Reading mutations in a minibinder against a mycobacterial GUN4-like protein

The target is a GUN4-like domain-containing protein from Mycobacterium.

Target sequence: MNTVSAPAIVEFEVYLLMTMKLRISMSRKQAQLEAKLAEHELSVDDAERIHERIVEALGDEAAYFGNMKRLLGILDQDALSLEYSSVLWPGFDFKAVSGAGGLLESARYWHRTRNPSSVGSPIELPIWSMDVTEFIEKFGPMRRGRQWPLSDKFLPAYEEYEFPWGGESYGAGFSWGLFMFTAKSWPED

Starting binder: MKYNLKEDEDAYIRAYHKAFNPFIKKFRKEMEKLGVSEKTILKEFDKEFKNFLKEFEELVKSQ

A model of the two together, with the target as the first chain:
Amino acid sequence: MNTVSAPAIVEFEVYLLMTMKLRISMSRKQAQLEAKLAEHELSVDDAERIHERIVEALGDEAAYFGNMKRLLGILDQDALSLEYSSVLWPGFDFKAVSGAGGLLESARYWHRTRNPSSVGSPIELPIWSMDVTEFIEKFGPMRRGRQWPLSDKFLPAYEEYEFPWGGESYGAGFSWGLFMFTAKSWPED
Amino acid sequence: MKYNLKEDEDAYIRAYHKAFNPFIKKFRKEMEKLGVSEKTILKEFDKEFKNFLKEFEELVKSQ
């Protein structure tokens, strides 16, 4: 039985949330970050302590998958994937898959059901409301933009896509497969 | 007063990104040179990022 405890999920998801802070700052969503933490009776200071502890516990890239299993209380040493139903983002599941040498092959959220959204435009889509595959399916086709590896220190598992909408060029950002923001006249390097 | 709210948000994102990219590129390069621990890198980043934000928001206000 692969039952992961809600407290373990919350702490791990707080770590993931804090890895989003650079793009939350850029898109001016700090209030949404603080509100999400407050739903679980956590301050930003609490979240920073959790983030620091979990960064240390995850260790080197080669140990990431194994240490994720340990953090989530998954005892099956031979398991090559893990998954849980999100607590911070109801309606989403998280799945991570092991690759060669204990490296993460993938680690992302997936919307459990594809209910029709009342939002008909990507421009007004709320943060965390859609997964990247769902977004591309609904508003695509799209061109892959920049992406950062799962092990990046500052923007882990962050990726961007470019797409036309209403005669304009847009970009969209996703962290761990969760929608972050769109912007017209997508930023250049 | 609110007619261009999305356009103002897009402009803010563009300016932020333009300022942030050189900052993070320089920071990564300096940390690689020093060979310091991951804990030290994150502590130094928190300090420098706070300074970056303060300077960036002052720049935005001056416009």

All structures and binding effects here are computed, not measured, and may be mistaken.

What does H17->R/V36->P do to the starting binder? Result: predicted binding is much weaker. H17, in the binder's first helix, rests against target M26 and P187 and hydrogen-bonds to R146, while V36 sits in a loop without lasting target contact. The variant has no reliable pose, and this trial cannot separate the two mutations.

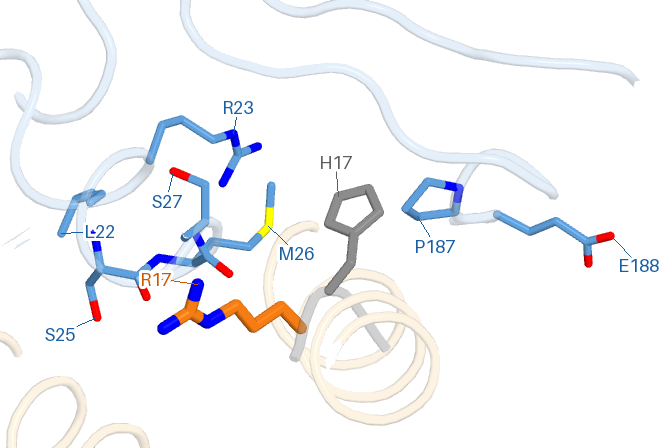
H17->R overlaid on the earlier pose near target M26 and P187, with the old side chain gray, the new one orange and target residues blue. Only one of the repeated predictions is pictured each time, with dashes for its possible hydrogen bonds; a bond that most other predictions lack is treated as absent in the text.

How does I13->Q fare in the first helix? Result: the predicted effect is negative. I13 nestles among target M26, S27, F181 and A183. Glutamine yields no dependable pose, plausibly because its polar amide suits this largely nonpolar patch poorly.

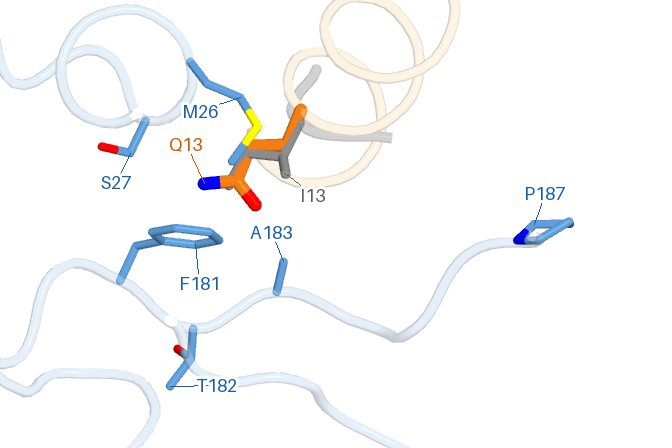
I13->Q beside target M26, S27, F181 and A183.

What about I24->V, further along that helix? Result: it scores below the current lead. Isoleucine leans on target F154, whereas valine, one carbon smaller, only grazes it. Reach toward the ring seems to matter.

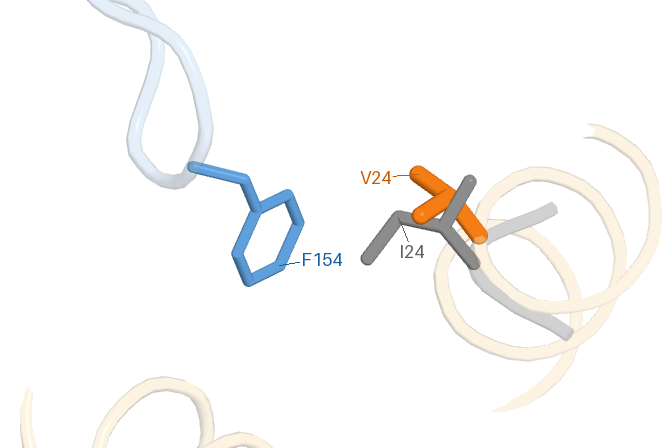
I24->V beside target F154.

What follows from R14->K/E38->L? Result: the pair is predicted to weaken binding. R14 lies against target S185, and E38, in the second helix, forms a salt bridge with target K153. Leucine cannot pair with that charge, but with no trustworthy pose, either mutation could be responsible.

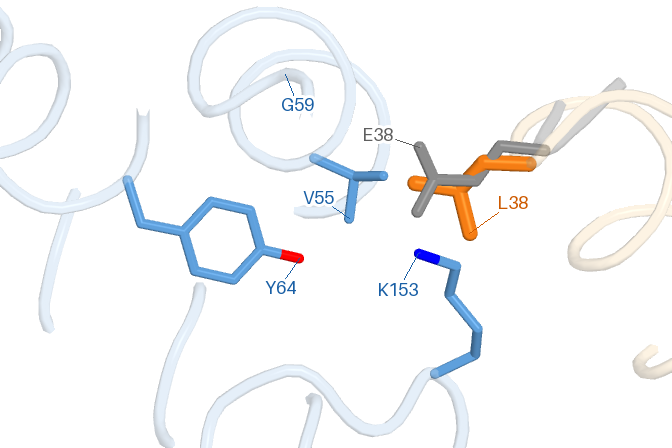
E38->L overlaid on the earlier pose near target V55 and K153.

How does Y12->Q compare? Result: it is predicted to be harmful. Y12, in the first helix, lies against target R28; glutamine keeps that contact and adds a hydrogen bond. Binder F20 also gains contact with target M26 and L155, and binder E57 pairs with target R28. However, binder D10 and Y16 lose hydrogen bonds to the target backbone and I13 leaves M26, which may outweigh the gains.

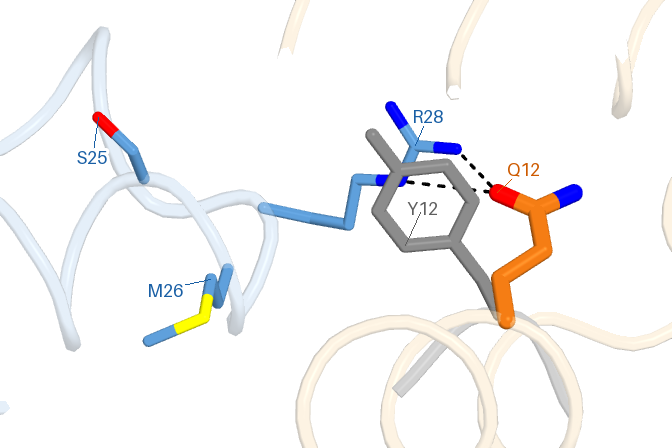
Y12->Q beside target S25, M26 and R28.

What happens with E38->S/D46->Q in the second helix? Result: the predicted effect is strongly negative. These acids pair with target K153 and K21, respectively, and both replacements are neutral. No convincing pose emerges, so lost charge pairing is only a possible cause.

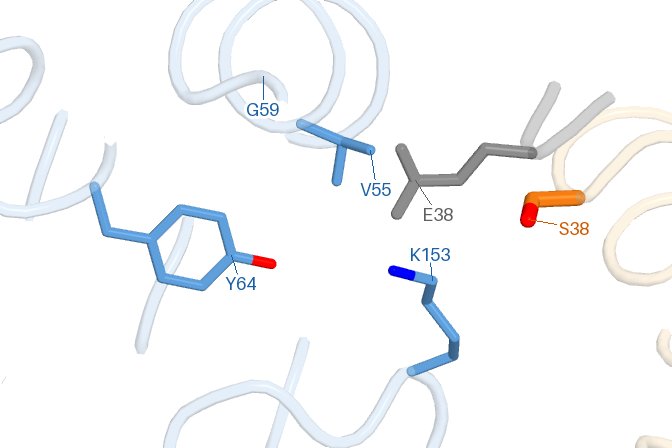
E38->S overlaid on the earlier pose near target V55 and K153.

And F49->P, in the same helix? Result: it scores far below the current lead. F49 covers target L22, and the variant finds no reliable pose. Proline removes the aromatic ring and lacks the backbone NH that helices use, so both packing and fold may suffer.

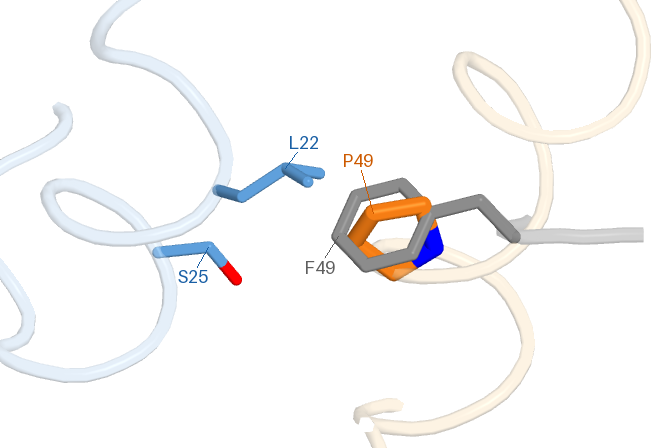
F49->P overlaid on the earlier pose near target L22 and S25.

What does H17->R do alone? Result: it is predicted to strengthen binding, and the variant becomes the current lead. Arginine keeps the contact with target M26, reaches W186 and forms a salt bridge with E160, while binder R14 now touches P187. These gains apparently outweigh trading the hydrogen bond to target R146 for a close like charge. This also implicates V36->P in the first trial, alone or in combination.

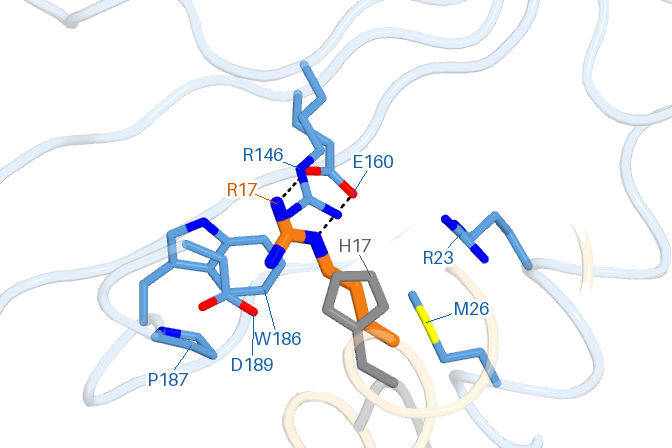
H17->R among target M26, R146, E160 and W186.

With R17 in place, how does E9->V/I24->S fare? Result: predicted binding is much weaker, and no dependable pose is found. E9, in the first helix, has no lasting target contact, while I24 meets target F154. A small, polar serine probably covers that ring poorly, echoing valine, though E9->V may contribute.

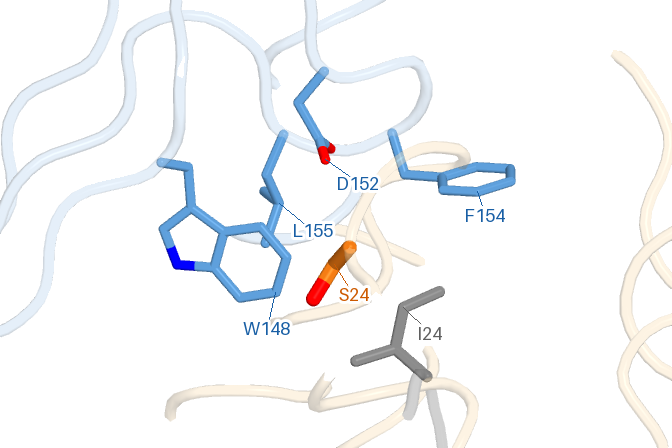
I24->S overlaid on the earlier pose near target W148, F154 and L155.

What is the effect of E38->A? Result: it is predicted to be very harmful. Alanine gives up the charge and most of the side chain that met target K153, and the pose becomes uncertain. This isolated mutation shows that position 38 matters to the prediction, without distinguishing charge from packing.

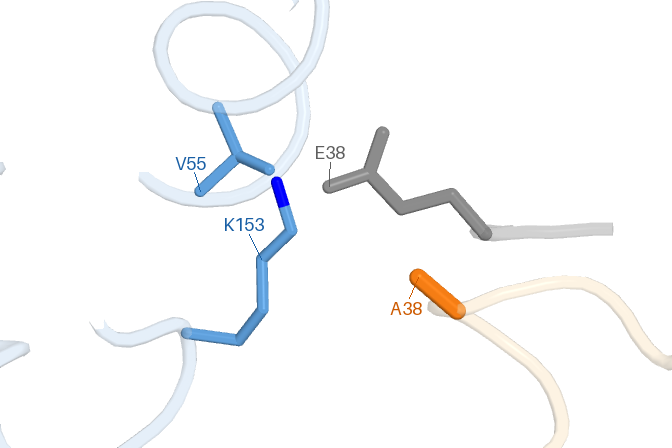
E38->A overlaid on the earlier pose near target V55 and K153.

How does Y12->D/Y16->W compare? Result: it scores well below the current lead, by a large margin. D12 swaps ring packing for a salt bridge with target R28. W16 still touches target M26 but loses tyrosine's hydrogen bonds to S25 and the L22 backbone. New contacts from binder K6 to target I123 and T182, and from E9 to K29, evidently do not compensate. Either tyrosine, or both, may be important.

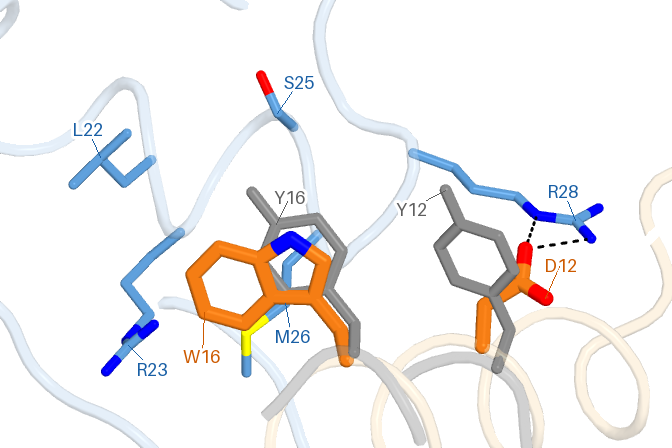
Y12->D/Y16->W beside target L22, S25, M26 and R28.

What comes of E9->L/F27->Y? Result: the predicted effect is strongly negative. E9 has no regular partner on the target, whereas F27, in the first helix, sits against target F154. An added hydroxyl might disturb that nonpolar contact, but without a credible pose neither mutation can be singled out.

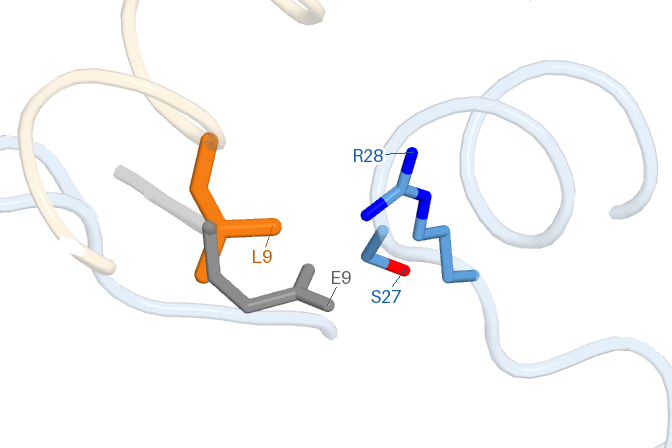
E9->L overlaid on the earlier pose near target S27 and R28.

What does R17->D/I24->L bring? Result: predicted binding is stronger, and this variant becomes the current lead. Aspartate gives up the salt bridge with target E160 but pairs with R23 and R146, turning a likely repulsion into attraction. It also hydrogen-bonds to W186 and stays against M26, while L24 preserves the contact with F154. Nearby, binder I13 gains target W186, R14 trades P187 for a salt bridge with E188, and Y16 loses its bond to the L22 backbone. The charge pairing is an appealing explanation, but neither mutation is tested alone.

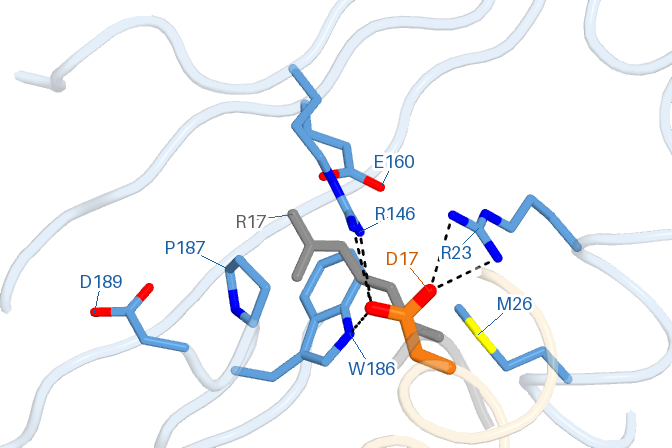
R17->D among target R23, M26, R146 and W186.

How about L5->H, in the binder's opening loop? Result: it is predicted to be harmless but no help, so L5 stays. Leucine only brushes target R28, and histidine makes no lasting contact. Binder K6 gains contacts with target I123 and T182 while R14 loses E188, changes that may offset each other.

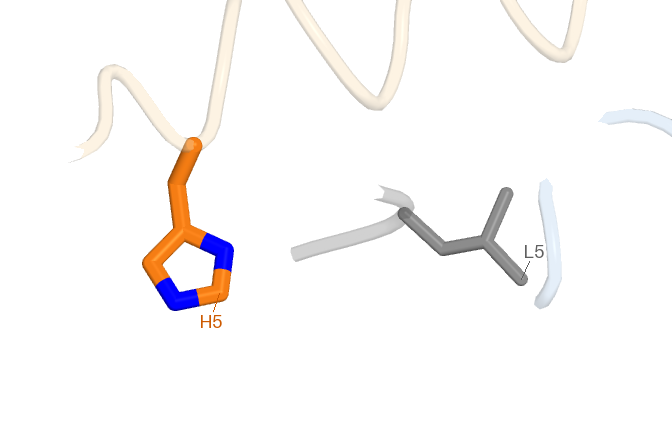
L5->H with the old binder overlaid on the new pose and no target residue close enough to draw.

What does R28->K do in the binder's first helix? Result: it scores about level with the current lead, which keeps R28. Lysine still lies against target F154 but loses the salt bridge with D152, suggesting that this pairing adds little.

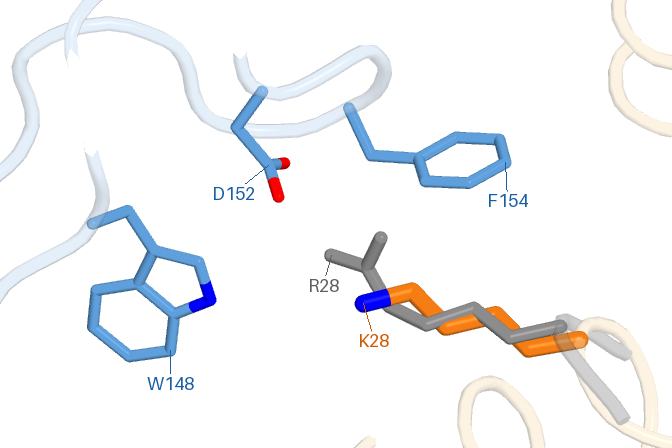
R28->K beside target W148, D152 and F154.

The best design overall carries H17->D/I24->L. It scores far above the starting binder, and its modelled interface is confident.

Final binder: MKYNLKEDEDAYIRAYDKAFNPFLKKFRKEMEKLGVSEKTILKEFDKEFKNFLKEFEELVKSQ

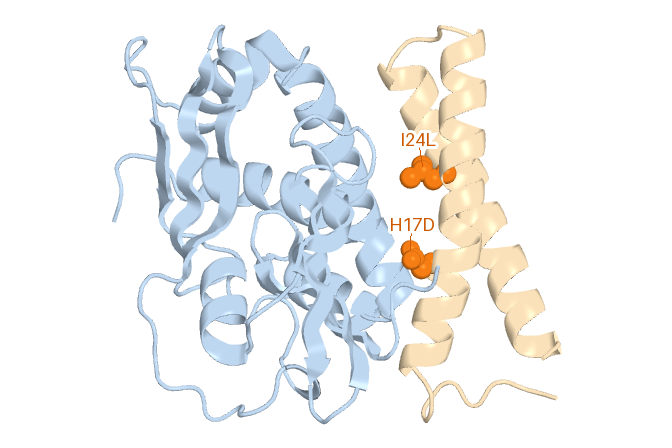
The final complex, with the target pale blue, the binder pale orange and the side chains that differ from the start as orange spheres.

The predictions favor nonpolar coverage of this target, with well-placed charges alongside. Binder I13 fills the patch around target M26, F181 and A183, and F49 joins F20 and F45 against L22. Target F154 is covered by binder L24, F27, I41 and F45, with position 24 apparently needing the bulk of leucine or isoleucine. At position 17, arginine is preferred to histidine, and the best design has aspartate facing target R23 and R146. The predictions also favor keeping tyrosines at 12 and 16, and glutamate at 38 beside target K153, although its salt bridge is absent from the final model. Binder R14 and D46 pair with target E188 and K21, but neither is tested alone, while positions 5 and 28 tolerate the substitutions tried.

They disfavor a polar residue at 13, smaller side chains at 24 or 38, and proline at 49 and probably 36. A new hydrogen bond or salt bridge is not enough by itself, so judge it together with the contacts lost around it.